# Substitutions in a minibinder for the taurine dehydrogenase small subunit

A phenylalanine sits in a loop of the taurine dehydrogenase small subunit, where three side chains of a 66-residue minibinder meet it. Around it, the target offers one face of a helix and several stretches of loop. The target and binder are only modeled together here, so every structure and binding outcome is computed rather than measured.

Target sequence: MADQNIVNEAFLDAFAEAWNRHDPDAILAMMTEDCAFLPATGPNADGARFEGQTDVRAAIETFFQNFPDASWNAPRHFIQGNRGVTEWLFKATGPNGKIETYGCDLFVFRDGKIAVKDSYRKNRVG

Starting binder: SDDEELDEEFKKVIRETIKEYFGEEALKKMSEEKIEELKDFLKERLGDPSKAPKFVIFRLFQIKGK

Modelled complex:
């Protein structure tokens, strides 16, 4: 495969690193103009949904303000065609103490960038 | 001014959203200082108050554990 418009594991490593640095500029540069971000939590069945560079940036910045110590650890990627998954261990400090939960991002790729980042976390009770 | 009107519209939408989704008691617990801080944050990033509700809900669900 010689097409530079196809994502690979190095691209997803760079994306995970951008999230771990809390760098919205880097994150949005790796997403399409019509990107969508679905965070793991929210009031709706899909959590929530933010669309487009402006709204997705604002949502990501809101997330980092809420969780200034957030990290996504030991990422593992799976890519098939224009779809992908990154699995990680999420760590942060929440309103009720430390958060440590496995989760994943479900991706749709287009034109060598992320068109959809649909995030899920395990519901850790107790 | 138009900027002062925008500030007041953002604050109005913020208060209405908090009341609707989290209730009167949650709104009463929000200091004026916190409302101003949230208005500044959203105004800078969104510009348009009509976009604010989704972000208020997202912000408060993340920090209120909902």
């Amino acid at each position: 495969m010689a097409d530079q418009n196809i994502v690979n594991e190095a691209f997803l490593d760079a994306f995970a690193e951008a999230w771990n640095r809390h760098d919205p500029d880097a994150i949005l540069a790796m997403m399409t103009e019509d990107c969508a971000f679905l965070p793991a939590t929210g009031p709706n069945a899909d959590g929530a949904r933010f669309e487009g560079q402006t709204d997705v940036r604002a949502a990501i910045e809101t997330f980092f303000q809420n969780f200034p110590d957030a990290s996504w650890n030991a990422p593992r990627h799976f890519i098939q065609g224009n779809r992908g998954v990154t699995e990680w261990l999420f760590k942060a400090t929440g309103p009720n103490g430390k958060i440590e939960t496995y989760g994943c991002d479900l991706f749709v790729f287009r034109d060598g960038k992320i068109a959809v980042k649909d995030s899920y976390r395990k519901n850790r009770v107790g | 001014s138009d900027d002062e009107e925008l500030d007041e519209e953002f604050k109005k939408v913020i208060r209405e959203t908090i009341k609707e989704y989290f209730g009167e008691e949650a709104l009463k617990k929000m200091s004026e200082e916190k409302i101003e801080e949230l208005k500044d944050f959203l105004k800078e990033r969104l510009g348009d108050p009509s976009k604010a509700p989704k972000f208020v809900i997202f912000r408060l669900f993340q920090i209120k554990g909902k």

That phenylalanine is target Phe50, and its partners are Lys54, Phe55 and Phe58 on the binder's fourth helix. Each trial alters the working design, meaning the best so far, which at first is the starting binder.

## F41N+F58L

Binder Phe41, on the third helix, rests against target Glu61, Thr62 and Gln65. Binder Phe58 sits among target Pro39, Phe50, Ala59, Thr62 and Phe63. Does F41N+F58L sacrifice binding strength?

Yes, a great deal of predicted strength is sacrificed, and no reliable bound arrangement emerges. Removing two rings probably costs too much nonpolar contact, though the blame cannot be divided between the substitutions.

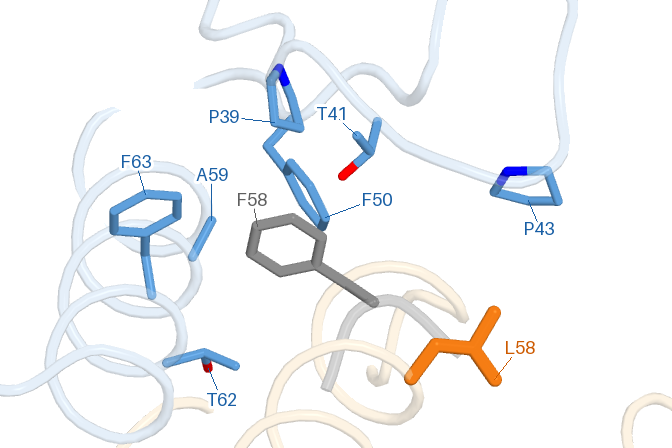
F58L is laid onto the earlier pose, with the old side chain gray, the new one orange and target residues, including Pro39, Phe50 and Phe63, blue. Only one of the repeated predictions is pictured each time, with dashes for its possible hydrogen bonds; a bond that most other predictions lack is treated as absent in the text.

## K51R

Binder Lys51, early in the fourth helix, lies against target Asp55 and forms a salt bridge with it. Is the K51R variant an improvement over the working design?

No, it is predicted to be a step backward. Arginine keeps the salt bridge but loses the close packing, which suggests that its broad, flat tip fits here less well than lysine's small one.

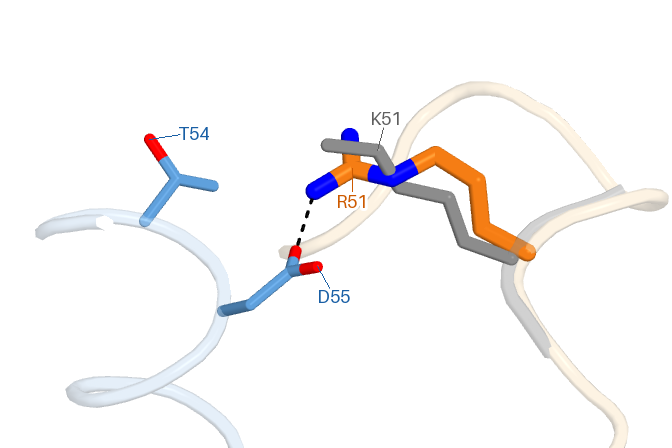
K51R is shown beside target Thr54 and Asp55.

## F55S

Binder Phe55 lies between target Phe50 and the target helix residues Asp55, Ala58 and Ala59. Is F55S something I'd regret ordering?

Probably, since predicted binding gets far worse. The variant cannot be placed on the target with confidence. Serine is small and polar, and likely leaves bare the surface that the ring covers.

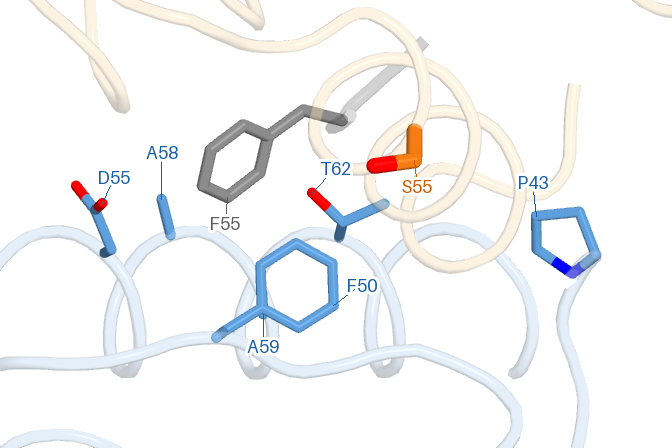
F55S is overlaid on the earlier pose near target Phe50, Asp55, Ala58 and Ala59.

## R59H

Binder Arg59, on the fourth helix, leans on target Thr62 and hydrogen bonds to target Gln65 and Asn66. Its backbone also bonds to that asparagine. Should R59H be avoided?

Not necessarily, as the prediction is neutral. Histidine keeps only a hydrogen bond to target Asn66, and binder Phe61 loses touch with target Gly42. The surviving bond may be the one that matters most. With no gain, the working design retains arginine.

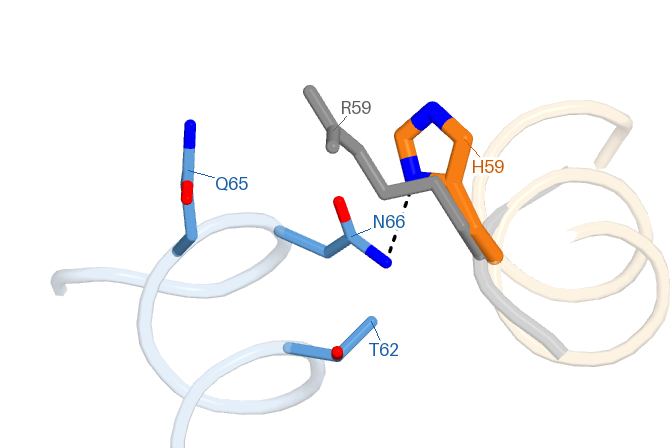
R59H appears with target Thr62, Gln65 and Asn66.

## F55W

Tryptophan puts a larger ring system where binder Phe55 meets target Phe50, Asp55, Ala58 and Ala59. Is the binder worse after F55W than the working design is?

Yes, it is expected to bind far worse, and its position on the target becomes uncertain. Together with serine, this suggests a space closely matched to phenylalanine, with little room to spare.

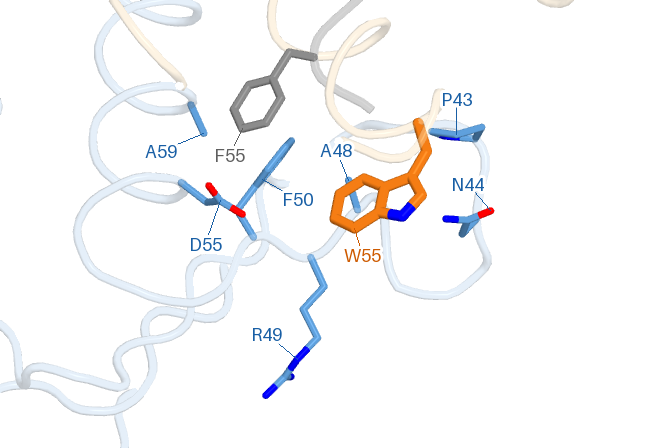
F55W is superimposed on the earlier pose near target Pro43, Arg49, Phe50 and Asp55.

## Q62M

Binder Gln62, late in the fourth helix, touches target Phe67 in a loop. Could Q62M weaken the interaction?

That is unlikely, as modeled binding stays similar. Methionine reaches target Thr62, Phe63 and Asn66 as well as Phe67, so the contacts alone do not explain the lack of a gain. The substitution is not carried forward.

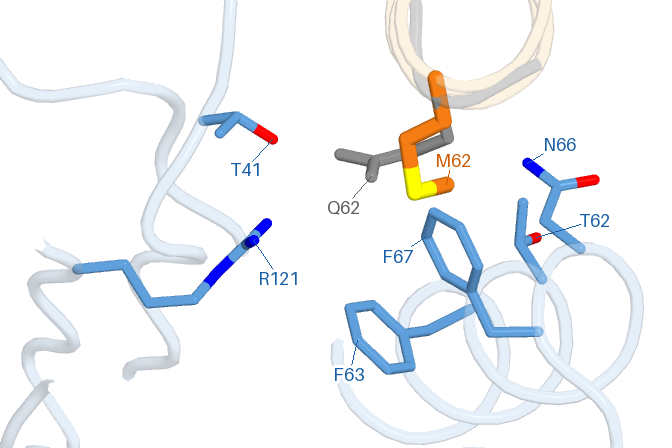
Q62M is drawn among target Thr62, Phe63, Asn66 and Phe67.

## Q62I

Isoleucine places a branched, nonpolar side chain where binder Gln62 meets target Phe67. Does Q62I sacrifice binding strength?

Yes, computed strength falls. Isoleucine touches target Asn66 and Phe67, so no lost contact accounts for the drop. Its shape may be harder to accommodate than flexible glutamine or methionine.

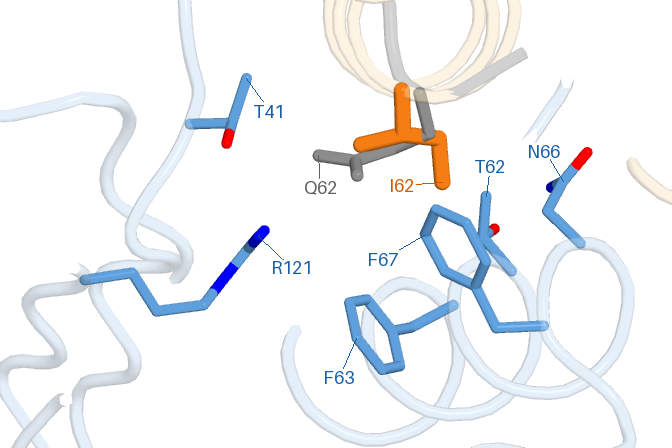
Q62I is shown with target residues including Asn66 and Phe67.

## R59K+Q62V

Binder Arg59 engages target Thr62, Gln65 and Asn66, while binder Gln62 touches target Phe67. Is the R59K+Q62V variant an improvement over the working design?

Yes, it is a predicted improvement, and it becomes the working design. Lysine preserves arginine's contacts, including the backbone hydrogen bond, while valine keeps target Phe67 and adds target Pro95. A compact nonpolar group, smaller than isoleucine, may suit these two rings, but neither substitution can be credited alone.

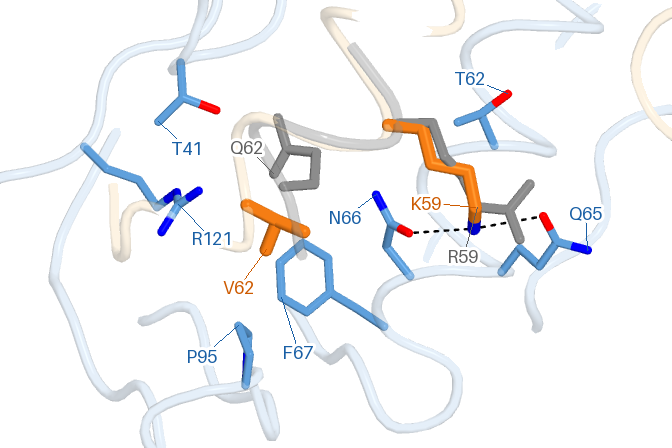
R59K+Q62V appears with target Thr62, Gln65, Asn66, Phe67 and Pro95.

## K59Y

Binder Lys59 now lies along target Thr62 and hydrogen bonds to target Gln65 and Asn66. Would I regret ordering K59Y?

Probably, because modeled binding gets far worse. No dependable complex emerges from which to read new contacts. A bulky, rigid tyrosine may be unable to offer target Asn66 the hydrogen bond that lysine, arginine and histidine all manage.

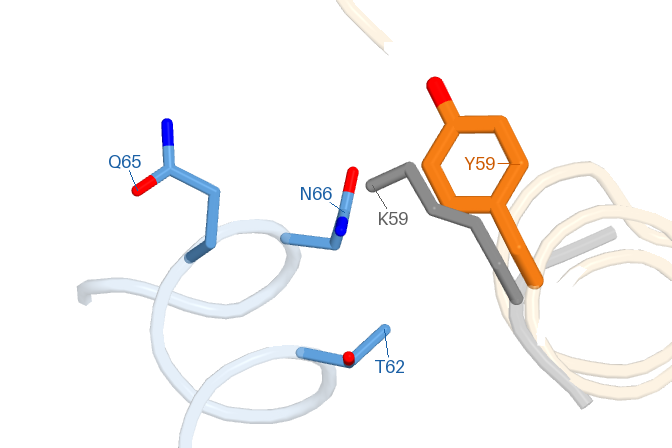
K59Y is drawn beside target Thr62, Gln65 and Asn66.

## F55Y+F61I

Binder Phe55 fits between target Phe50 and the target helix. Binder Phe61, farther along the fourth helix, covers target loop residues Gly42 and Pro43. Should F55Y+F61I be avoided?

Yes, predicted binding drops sharply, and the binder's placement is unreliable. Tyrosine's added hydroxyl could crowd the space that also seems too small for tryptophan, but F61I may contribute as well.

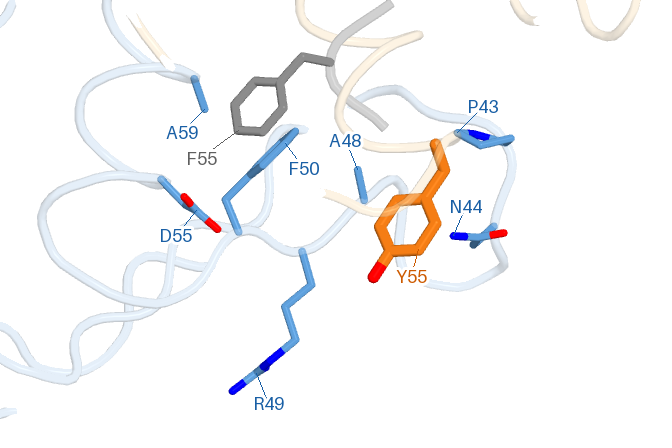
F55Y is laid onto the earlier pose near target Pro43, Arg49, Phe50 and Asp55.

## F58G

Binder Phe58 occupies the mostly nonpolar pocket formed by target Pro39, Phe50, Ala59, Thr62 and Phe63. Does F58G make a worse binder than the working design?

Yes, it is predicted to bind far worse, with no trustworthy bound structure. Glycine would leave the pocket empty, and its flexibility may also loosen the binder's helix.

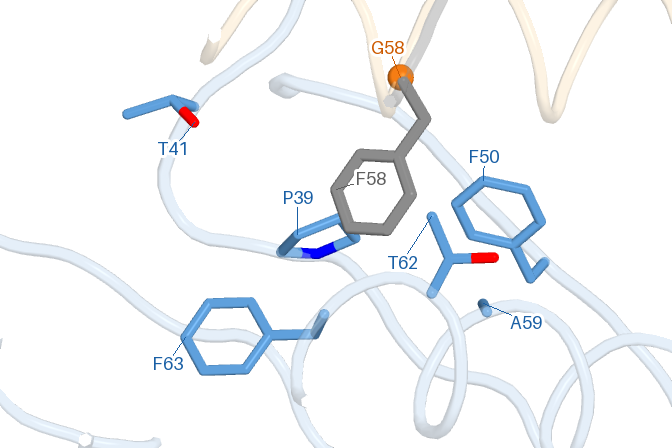
F58G is shown amid target Pro39, Phe50, Ala59, Thr62 and Phe63.

## F61Q

Glutamine substitutes a polar amide for the ring of binder Phe61, which rests on target Gly42 and Pro43. Could F61Q weaken the interaction?

That is unlikely, since it is expected to strengthen it, and F61Q joins the working design. Glutamine trades the ring's packing for hydrogen bonds to both the backbone and side chain of target Thr41. This polar edge of the loop seems better served by a hydrogen-bonding partner than by a nonpolar cover.

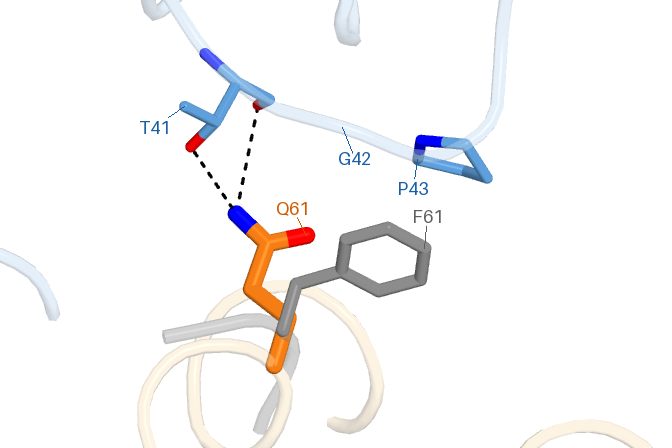
F61Q appears next to target Thr41, Gly42 and Pro43.

## F58M

Methionine brings a flexible chain to the pocket where binder Phe58 contacts target Pro39, Phe50, Ala59, Thr62 and Phe63. Does F58M sacrifice binding strength?

No, predicted strength is preserved. Methionine touches the same residues, and its backbone gains a hydrogen bond to target Asn66 as the backbone of binder Lys59 loses one. The pocket apparently needs well-fitting nonpolar bulk, which need not be aromatic. The working design keeps phenylalanine.

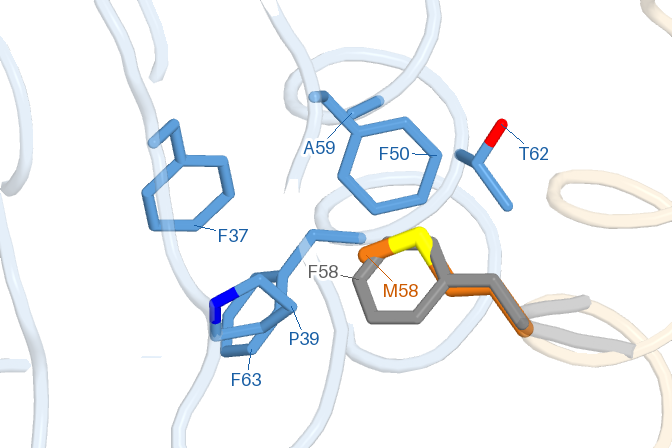
F58M is drawn with target Phe37, Pro39, Phe50 and Phe63.

## K59N

Asparagine is shorter than binder Lys59, which reaches across target Thr62 to bond with target Gln65 and Asn66. Is the K59N variant an improvement over the working design?

No, it is a large step backward in predicted binding. The new side chain still touches target Thr62, but the position's hydrogen bonds vanish. Binder Gln61 also loses its bonds to target Thr41, and binder Val62 leaves target Pro95. New contacts, from binder Gln61 to target Gly42 and binder Ile63 to target Asn66, do not compensate. Asparagine probably falls short of its partners and lets this end of the helix shift.

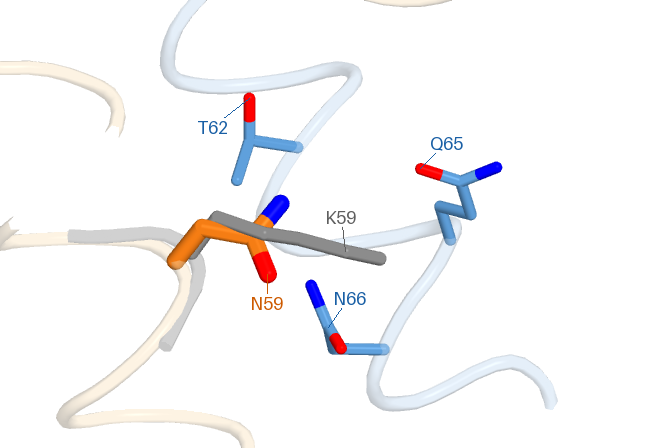
K59N is shown near target Thr62, Gln65 and Asn66.

## K64F

Binder Lys64, near the end of the fourth helix, only grazes target Asn96. Is K64F an order I'd regret?

No, it improves predicted binding and enters the working design. Phenylalanine makes no lasting contact with the target, so direct contacts do not explain the gain. An effect on the binder's own structure is possible.

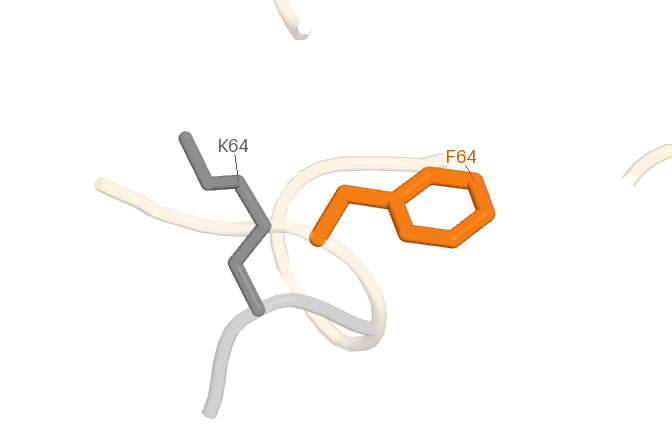
K64F is shown with no target residue near enough to draw.

## K59R+V62Q

In the working design, binder Lys59 contacts target Thr62, Gln65 and Asn66, and binder Val62 touches target Asn66, Phe67 and Pro95. Should K59R+V62Q, which restores both starting residues, be avoided?

Yes, computed binding drops. Glutamine keeps all of valine's partners, so touching target Pro95 is evidently not enough. Arginine retains the side-chain hydrogen bonds, but its packing moves from target Asn66 to Gln65 and its backbone bond disappears. A looser hold on that asparagine may matter, although the two substitutions again cannot be separated.

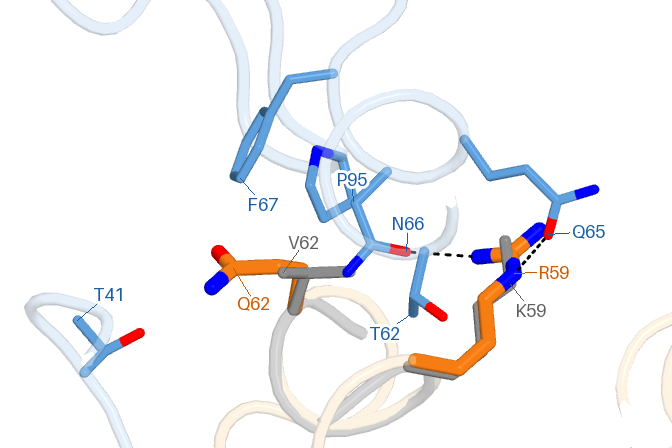
K59R+V62Q is drawn among target Thr62, Gln65, Asn66, Phe67 and Pro95.

## I57S

Binder Ile57, on the fourth helix, presses against target Pro43. Is the binder worse after I57S than the working design is?

Yes, it is predicted to bind worse, so isoleucine stays. Serine hardly reaches the proline, and new packing between binder Gln61 and target Thr41 does not make up for it. The proline ring likely favors a larger, nonpolar neighbor.

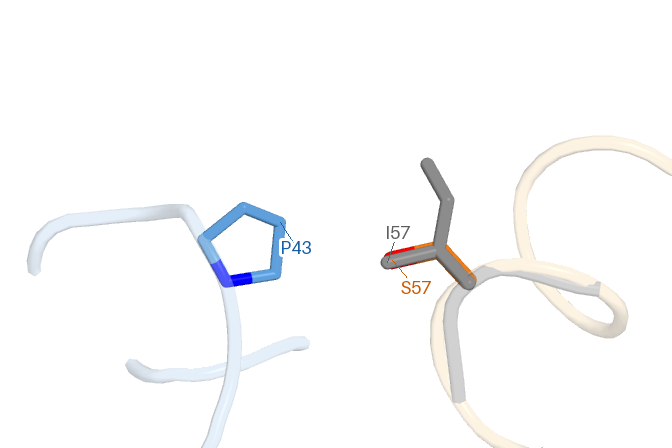
I57S appears beside target Pro43.

## R59K+F61Q+Q62V+K64F

The best design overall carries these four substitutions. It is predicted to bind far better than the starting binder, and its interface is modeled with confidence.

Final binder: SDDEELDEEFKKVIRETIKEYFGEEALKKMSEEKIEELKDFLKERLGDPSKAPKFVIFKLQVIFGK

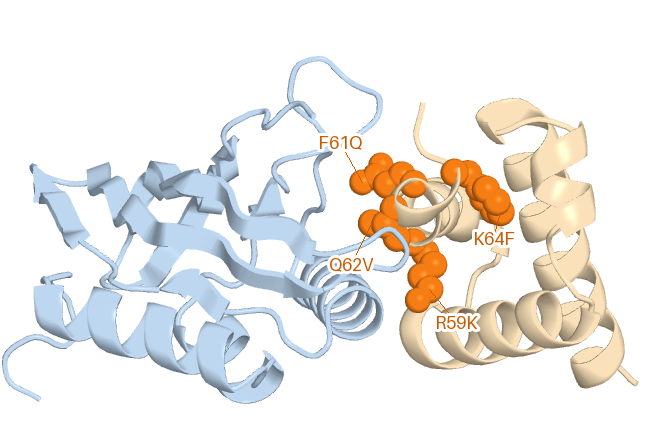
The whole final complex shows the target in pale blue and the binder in pale orange, with side chains that differ from the start as orange spheres.

The predictions favor a helix with a closely fitted nonpolar center. That means phenylalanine at binder position 55 beside target Phe50, phenylalanine or methionine at binder position 58 in the adjoining pocket, and isoleucine at binder position 57 against target Pro43.

Around that center, they favor polar side chains of the right reach: binder Gln61 for target Thr41, binder Lys51 for target Asp55, and binder Lys59 for target Gln65 and Asn66, paired with compact binder Val62 near target Phe67. Binder Phe64 is favored for unclear reasons. Binder Phe41 and Arg45 also meet the target helix, and binder Lys54 bonds to the backbone of target Arg49, but none is tested alone.

On the binder, the predictions argue against shrinking or enlarging Phe55, stripping the bulk from positions 57 or 58, placing asparagine or tyrosine at 59, and using arginine at 51 or isoleucine at 62.